User: My target is the XisI protein from Spirosoma: MDTKITTYSAIVTQWLDEFVTRMNGGRSSEYELIADETHHHYQVIRTGWRKDVFEYNVVFHFQIKPTGKVWLLVNNTDILVTDDLIERGIPALDIVIGFLPEFMRSYSGFAVA

My starting antibody Fv is: VH: EVQLVESGGGLVQPGGSLRLSCAASGFTIRIYAMSWVRQAPGKGLEWVATILDNVGKTYYLDSVKGRFTISRDSSKNTLYLQMNSLRAEDTAVYYCAPLLFGDEDYWGQGTLVTVSS VL: DIQMTQSPSSLSASVGDRVTITCKASQNIKNYLAWYQQKPGKAPKTLIYLASNLLTGVPSRFSGSGSGTDFTLTISSLQPEDFATYFCLQFYSTTPTFGQGTKVEIK

Here is the predicted structure of the unmutated complex.
């Protein structure tokens, strides 16, 4: 479990850091990675002003649970991040689509819990 | 207020094609799965296709597999059903709905597809 | 495919009657069953999901029960607005299937 959690945390944080770098394009800091290594929550947020409106959005949120499974809690993009995680070595049976109700998770092709 | 509005139905000859659209508005939460359900005149309900957004999974009724394609354009918040190689038995009112979505119920009013020579 | 068999295919009833509609699955579907109501010329309306959970706004005279292969929709005291066709749907498999429908008519 600890080795699995360490490995998956590295994969998730590296993917998220690459995403942040790409989205900022060397010109902004609107996208930021926030990582809690104690409870294994990994987020990308976006903040910025558009005219007079302050924008704050959670773009991605992953949690790695004590079982070692990677829970995708938020994906506010059209990117199929789970395909990329599989390619980088997280098996589909170790991924849970956490924003789906349990009865729909079998439709995802990933783990139910 | 949540609204689902289907469009794109009409009269088409066998072997023809149609593209159905379902425009969605008013959702305060993300809808993760959308389906097409059809009903032939005077008949019961038949599930046609489902798409799970953000996970890239699609599922089809066997009789339409290879002929129909379900897709979604999130920039327009619109669900599509591309129907090719249409047959007379595809004649039906087509509804869009988040069929598998828990404690909320939304259905469009349907769009009629008639396949006749 | 999982076959869903509804009984009866139609029934006649009076206002105030207790109405029972059944759905039988060709294999175990746990409680992954929903019930729908449809009035002529209208879109279906979901009544019950996961066999027994009433959707918000559905009158309490509707109830669902069952698990595995045998499921029941009950209307405890039929009202004039309940004359409609009722469908069950299994969503246990990735190829959901409806029952053939039960038409409830005024006697």
């Amino acid at each position: 479990m600890d080795t699995k959690i360490t490995t998956y945390s590295a994969i998730v944080t590296q993917w998220l850091d690459e995403f942040v770098t790409r989205m900022n394009g060397g010109r902004s800091s609107e996208y930021e990675l926030i990582a809690d290594e104690t409870h294994h929550h990994y987020q990308v947020i976006r903040t910025g002003w558009r005219k007079d409106v302050f924008e704050y959005n959670v773009v991605f949120h992953f949690q790695i649970k004590p079982t070692g499974k990677v829970w995708l809690l938020v994906n506010n993009t059209d990117i199929l991040v789970t395909d990329d995680l599989i390619e980088r070595g997280i098996p589909a049976l170790d991924i849970v689509i956490g924003f789906l109700p349990e009865f729909m998770r079998s439709y995802s092709g990933f783990a139910v819990a | 207020e949540v609204q689902l509005v289907e469009s794109g139905g009409g009269l088409v000859q066998p072997g023809g094609s149609l593209r159905l659209s379902c425009a969605a508005s008013g959702f305060t939460i993300r809808i993760y799965a959308m389906s097409w359900v059809r009903q032939a005149p005077g008949k019961g309900l038949e599930w046609v296709a489902t798409i799970l957004d953000n996970v890239g999974k699609t599922y089809y009724l066997d009789s339409v597999k290879g002929r129909f394609t379900i897709s979604r354009d999130s920039s327009k918040n619109t669900l599509y059903l591309q129907m090719n190689s249409l047959r007379a038995e595809d004649t039906a009112v087509y509804y869009c709905a988040p069929l598998l979505f828990g404690d909320e119920d939304y259905w469009g009013q349907g769009t009629l597809v008639t396949v006749s020579s | 495919d999982i076959q869903m068999t509804q009984s009866p295919s139609s029934l006649s009833a009076s206002v105030g009657d207790r109405v029972t509609i059944t759905c039988k699955a060709s294999q175990n579907i746990k409680n992954y069953l929903a019930w729908y109501q449809q009035k002529p010329g209208k879109a279906p309306k979901t009544l019950i999901y996961l066999a027994s959970n009433l959707l918000t706004g559905v009158p309490s005279r509707f109830s669902g029960s069952g698990s595995g292969t045998d499921f029941t929709l009950t209307i405890s005291s039929l009202q004039p607005e309940d004359f409609a066709t009722y469908f069950c749907l299994q969503f246990y498999s990735t190829t959901p299937t409806f029952g053939q429908g039960t038409k409830v008519e005024i006697k």

How does it sit?

Advisor: All structures and binding outcomes here are computed, not measured. Numbering is sequential along each chain; binder residues carry HC (heavy chain) or LC (light chain), and unprefixed residues are the target's.

CDR-H2, CDR-H3 and CDR-L3 surround the helical Y107, all three LC loops meet F103, and HC Y32 rests against loop residues F99 and L100. Each step modifies the template, the best design so far.

User: Is binding expected to survive HC G56E + LC L50M intact?

Advisor: HC G56 (CDR-H2) grazes L80, and LC L50 (CDR-L2) lies against F103. Predicted binding weakens. The glutamate reaches L80, but the flexible methionine loses F103, possibly the more valuable contact.

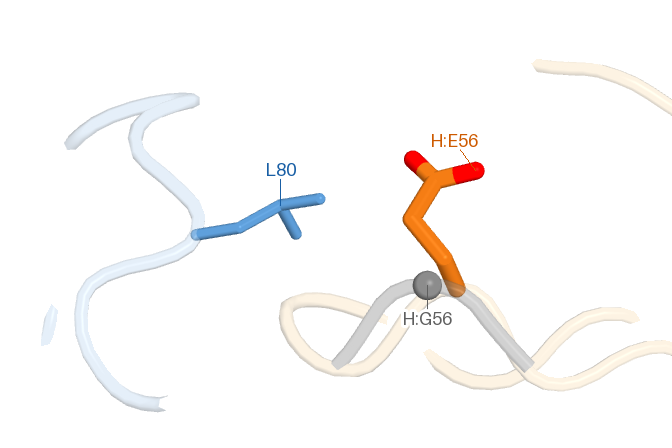
HC G56E beside L80, with the old residue gray, the new orange and the target blue. Here and below, any dashes link polar atoms that lie close in one sampled model; the description keeps to bonds found in a majority of the models.

User: Is HC N54D + HC G56F + HC Y59R + LC T94R predicted to bind more tightly or more loosely?

Advisor: In CDR-H2, HC N54 and HC Y59 hydrogen-bond to the T77 and Y107 backbones respectively, while HC G56 skims L80. HC Y59 and LC T94 (CDR-L3) flank Y107. Modelled binding is far looser, with no reliable pose. Two arginines may suit Y107's surroundings poorly.

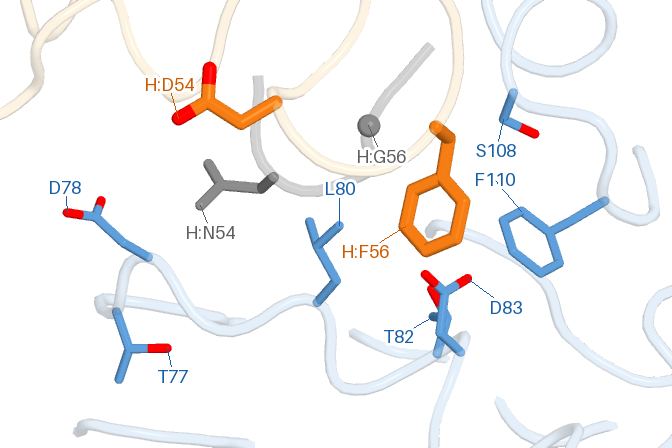
HC N54D + HC G56F overlaid on the template's pose, near T77, D78 and L80.

User: Your verdict on HC N54V: is modelled binding tighter, looser or the same?

Advisor: This asparagine hydrogen-bonds to T77's backbone. The prediction is tighter, making this the template. Valine meets F99 and HC V55 gains S108, although framework HC S74 loses its hydrogen bond to D78. Nonpolar packing apparently outweighs those polar contacts.

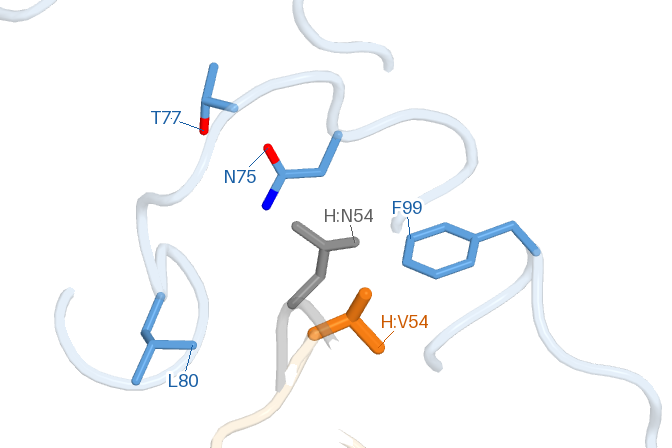
HC N54V with T77, L80 and F99.

User: Does HC R30N + HC V54F + LC Y32K + LC L33V improve computed binding?

Advisor: HC R30 (CDR-H1) brushes N75 through T77, and HC V54 touches F99. In CDR-L1, LC Y32 covers F103, while LC L33 has no stable contact. Predicted binding is much worse, and the pose uncertain. Crowding near F99 or removing F103's aromatic partner could contribute.

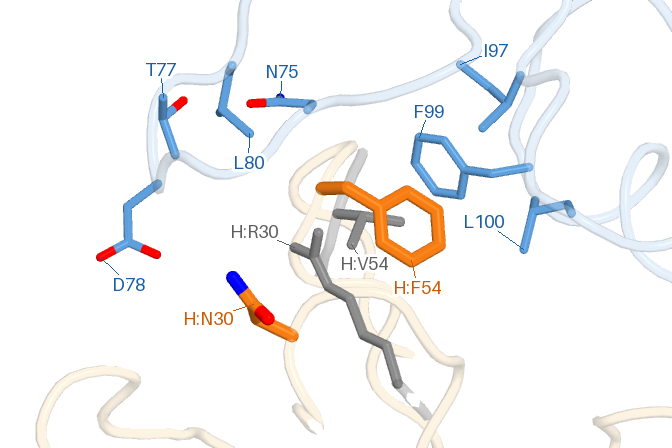
HC V54F + HC R30N near N75, T77 and F99.

User: Is HC L100Y + LC Y32D expected to bind worse?

Advisor: HC L100 (CDR-H3) leans on Y107, and LC Y32 on F103. Computed binding is far worse. The new tyrosine meets F103 and M104 instead of Y107, HC F101 loses M104, and aspartate hardly reaches F103. A short, charged side chain probably covers that ring poorly.

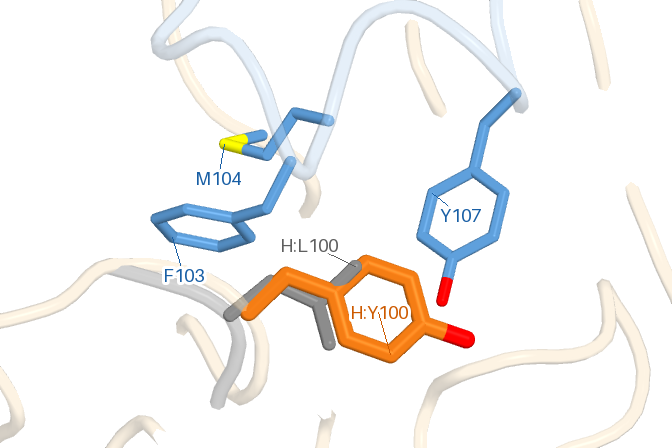
HC L100Y with F103, M104 and Y107.

User: Is modelled binding preserved with LC Y32N + LC L50F + LC Y92F + LC T94D?

Advisor: LC Y32 and LC L50 contact F103; in CDR-L3, LC Y92 grazes S106 and LC T94 meets Y107. Predicted binding is greatly reduced, without a dependable pose. Disturbing the partners of both target rings may be responsible.

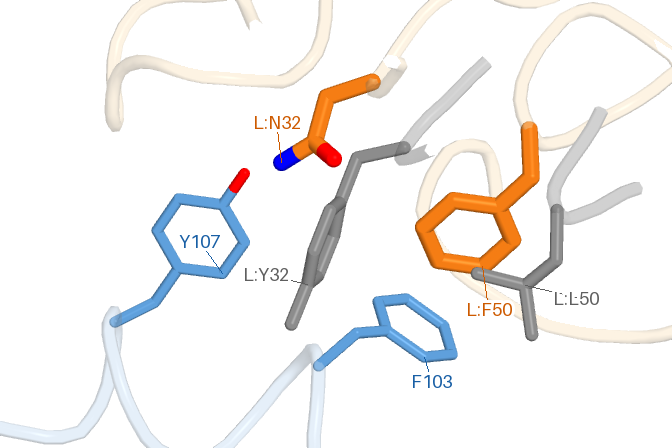
LC L50F + LC Y32N with F103 and Y107.

User: Is binding predicted to withstand HC Y32T + HC A33D + LC F91Y + LC P96L?

Advisor: In CDR-H1, HC Y32 covers F99 and L100, and HC A33 skims M104. In CDR-L3, LC F91 touches F103 and hydrogen-bonds through its backbone to Y107, which LC P96 brushes. Modelled binding weakens sharply. No trustworthy pose emerges, though a charge beside nonpolar M104 could be costly.

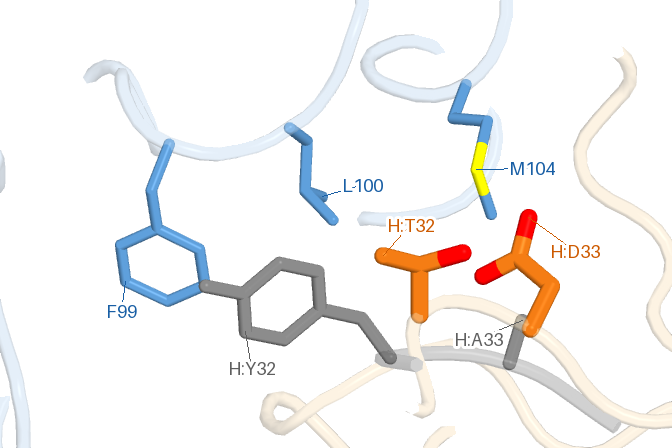
HC Y32T + HC A33D overlaid on the template's pose, with F99, L100 and M104.

User: Is HC A33L + HC F101Y + HC G102D + LC P96F predicted to be tighter or looser than the template?

Advisor: HC A33 and LC P96 lightly touch M104 and Y107 respectively. In CDR-H3, HC F101 presses on M104, while HC G102 lacks a steady partner. Expected binding is looser. Leucine reaches M104 and Y107, LC F96 meets Y107, and HC L100 gains F103, but neither new CDR-H3 residue holds the target. The contacts alone don't explain the decline.

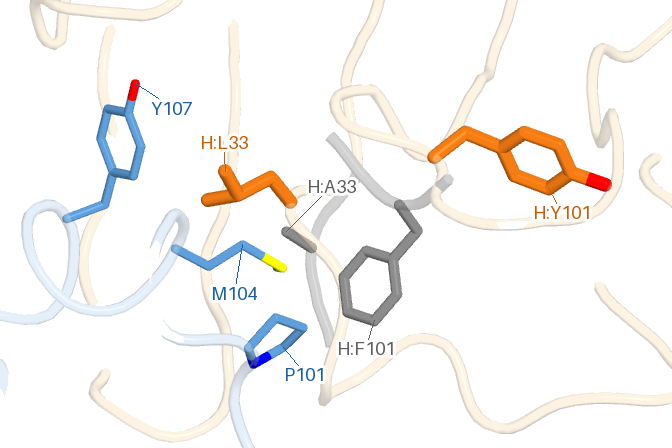
HC F101Y + HC A33L with P101, M104 and Y107.

User: What is the verdict on HC R30N + HC Y32L + HC K57I + LC S93F?

Advisor: HC R30 skims N75 through T77, HC Y32 covers F99 and L100, and HC K57 (CDR-H2) meets S108. The backbone of LC S93 (CDR-L3) hydrogen-bonds to Y107. The prediction is far looser, with a pose too uncertain to show why.

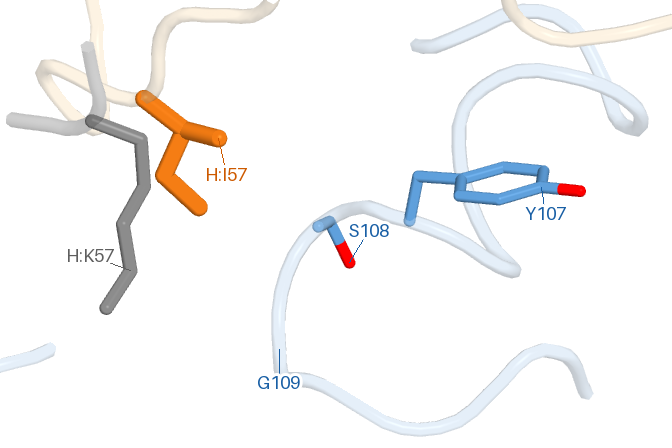
HC K57I with Y107, S108 and G109.

User: Is HC L100V + HC F101I expected to improve binding?

Advisor: The original residues rest on Y107 and M104 respectively. Predicted binding worsens. Valine contacts F103 instead, and isoleucine only grazes it, although HC S74 regains its bond to D78. These smaller, beta-branched side chains may fit this surface less well.

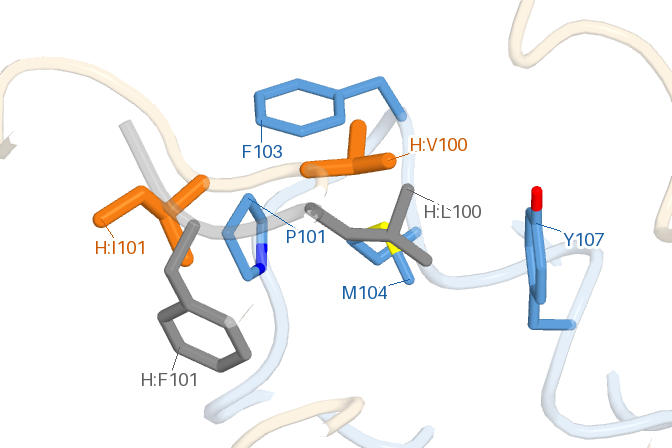
HC L100V + HC F101I with F103, M104 and Y107.

User: Is HC I29S + HC A33L predicted to bind worse?

Advisor: HC I29 (CDR-H1) has no lasting contact, and HC A33 scarcely reaches M104. Computed binding is better, so both changes enter the template. Leucine spans M104 and Y107, HC T50 gains Y107, and HC L100 gains F103, while HC F101 releases M104. Serine stays unengaged. Leucine plausibly fills a hydrophobic gap, but its effect isn't isolated, and it also appeared in a losing step.

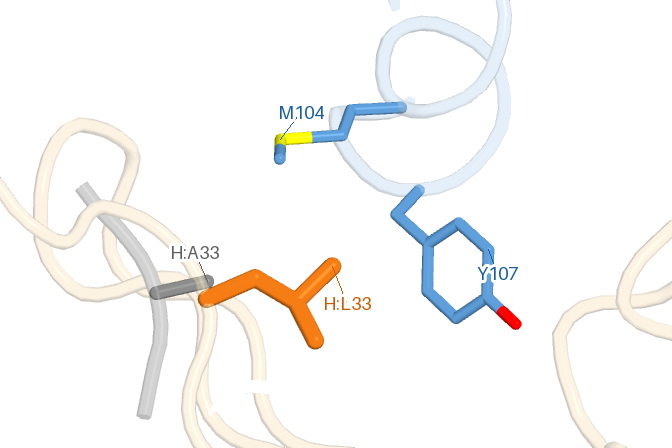
HC A33L with M104 and Y107.

User: Is computed binding preserved with HC Y32L + HC D53G + HC L100Y + LC Y32K?

Advisor: HC Y32 covers F99 and L100, HC D53 (CDR-H2) brushes L80, HC L100 spans F103 and Y107, and LC Y32 meets F103. Predicted binding is reduced. Yet those contacts persist, leucine and HC F101 add M104, the new tyrosine hydrogen-bonds to Y107, and lysine forms a salt bridge with E102. That leaves the loss unexplained.

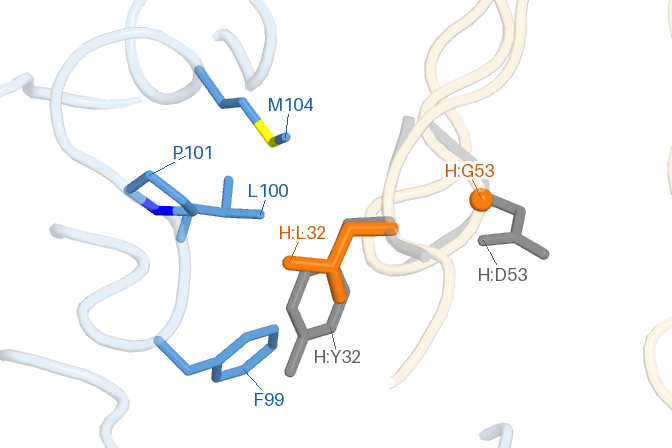
HC Y32L + HC D53G with F99, L100 and M104.

User: Does predicted binding survive HC K57I + LC Y32Q intact?

Advisor: HC K57 lies against S108, and LC Y32 against F103. Modelled binding weakens. Isoleucine keeps S108, but glutamine hardly touches F103, and HC T50 loses Y107. Lost aromatic packing is a plausible cause.

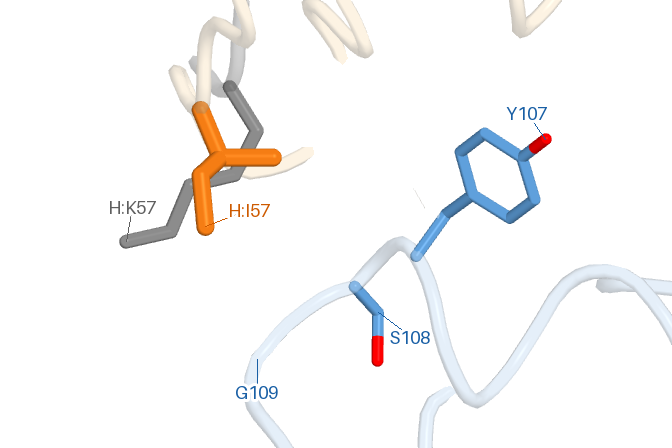
HC K57I beside Y107, S108 and G109.

User: Is HC L99G + HC G102D + HC D105G + LC P96E expected to bind more tightly or more loosely?

Advisor: The three CDR-H3 residues lack steady contacts, and LC P96 grazes Y107. Predicted binding is tighter, and all four changes join the template. Glutamate lies against Y107 and hydrogen-bonds to it, HC D102 meets F103 and M104, and HC Y32 gains P101. HC F101 takes over F103 and Y107 from HC L100. The glycines may let the loop rearrange while glutamate anchors Y107, though no single change can be credited.

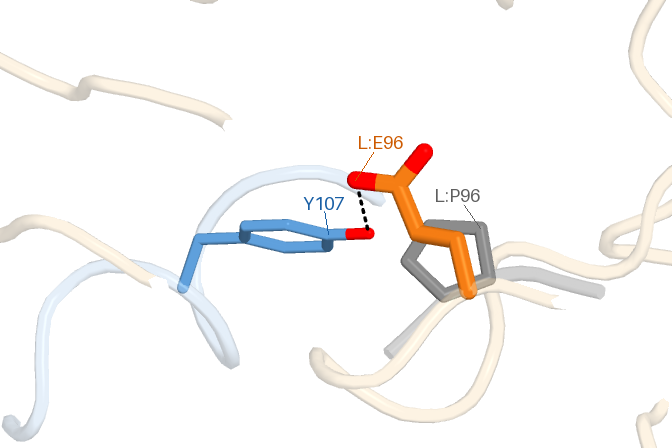
LC P96E with Y107.

User: Is modelled binding tighter, looser or the same for HC Y32L + LC Y32W?

Advisor: HC Y32 now spans F99, L100, P101 and M104, while LC Y32 covers F103. The prediction is looser. Tryptophan retains F103, but leucine drops F99 and P101, suggesting that a broad ring covers this patch better.

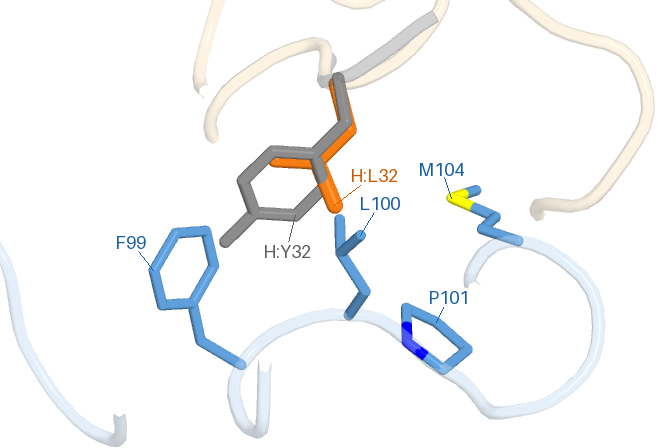
HC Y32L with F99, L100, P101 and M104.

User: Does HC L33M + HC Y59S improve predicted binding?

Advisor: HC L33 bridges M104 and Y107; HC Y59 rests on Y107 and hydrogen-bonds to its backbone. Expected binding is far worse. Methionine keeps both partners, but serine only brushes Y107. HC F101 loses Y107 and HC D102 loses F103 and M104, although LC F91 regains its backbone bond to Y107. Serine is probably too short for tyrosine's double role.

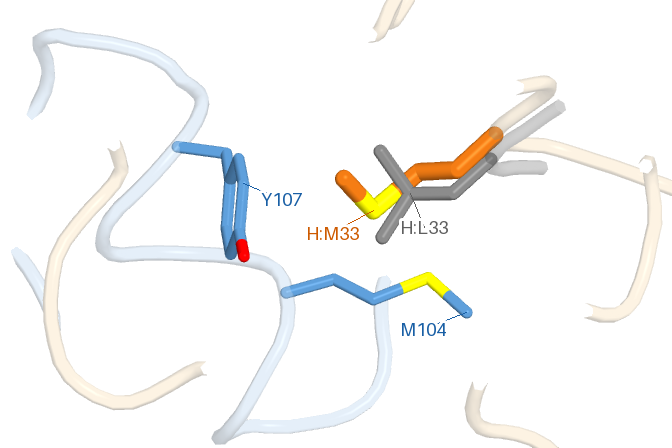
HC L33M with M104 and Y107.

User: Is HC L52Y expected to bind worse?

Advisor: HC L52 (CDR-H2) nestles among L100, Y107 and S108. Predicted binding is far worse. Tyrosine adds packing and a hydrogen bond to M104's backbone, HC F101 gains M104, and LC F91 bonds to Y107. However, HC L33 and HC T50 lose Y107, and HC Y32 loses P101. The larger ring seemingly displaces its neighbours.

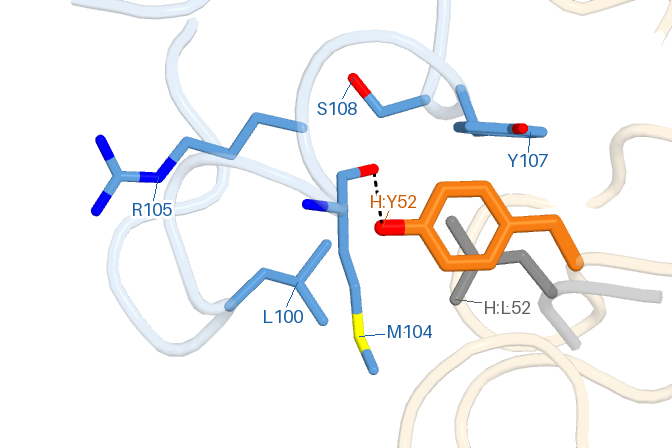
HC L52Y with L100, M104, Y107 and S108.

User: Which design is best overall?

Advisor: The best is: VH: EVQLVESGGGLVQPGGSLRLSCAASGFTSRIYLMSWVRQAPGKGLEWVATILDVVGKTYYLDSVKGRFTISRDSSKNTLYLQMNSLRAEDTAVYYCAPGLFDDEGYWGQGTLVTVSS VL: DIQMTQSPSSLSASVGDRVTITCKASQNIKNYLAWYQQKPGKAPKTLIYLASNLLTGVPSRFSGSGSGTDFTLTISSLQPEDFATYFCLQFYSTTETFGQGTKVEIK

It carries HC I29S + HC A33L + HC N54V + HC L99G + HC G102D + HC D105G + LC P96E. Its predicted binding is far better than the starting design's, with a confidently modelled interface.

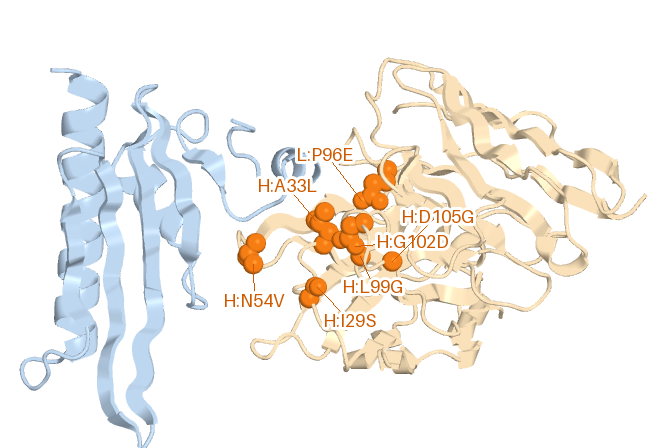
The final complex, with the target pale blue, the binder pale orange and changed side chains as orange spheres.

User: What does this target want from a binder?

Advisor: The predictions favor close, largely hydrophobic packing around the helical F103, M104 and Y107. Aromatic LC Y32, LC F91 and HC F101 join LC L50 around F103. Leucines at HC 33 and HC 52 fit against Y107, which forms hydrogen bonds with HC Y59, LC E96 and the LC S93 backbone. Beside the helix, the models favor tyrosine at HC 32 across F99 through P101, and a compact valine at HC 54 against F99.

They disfavor bulky tyrosine at HC 52. Less certainly, because those changes came in groups, they disfavor replacing the tyrosines at HC 32, HC 59 and LC 32, or placing a charge at LC 94. Extra hydrogen bonds or salt bridges alone do not ensure better predicted binding.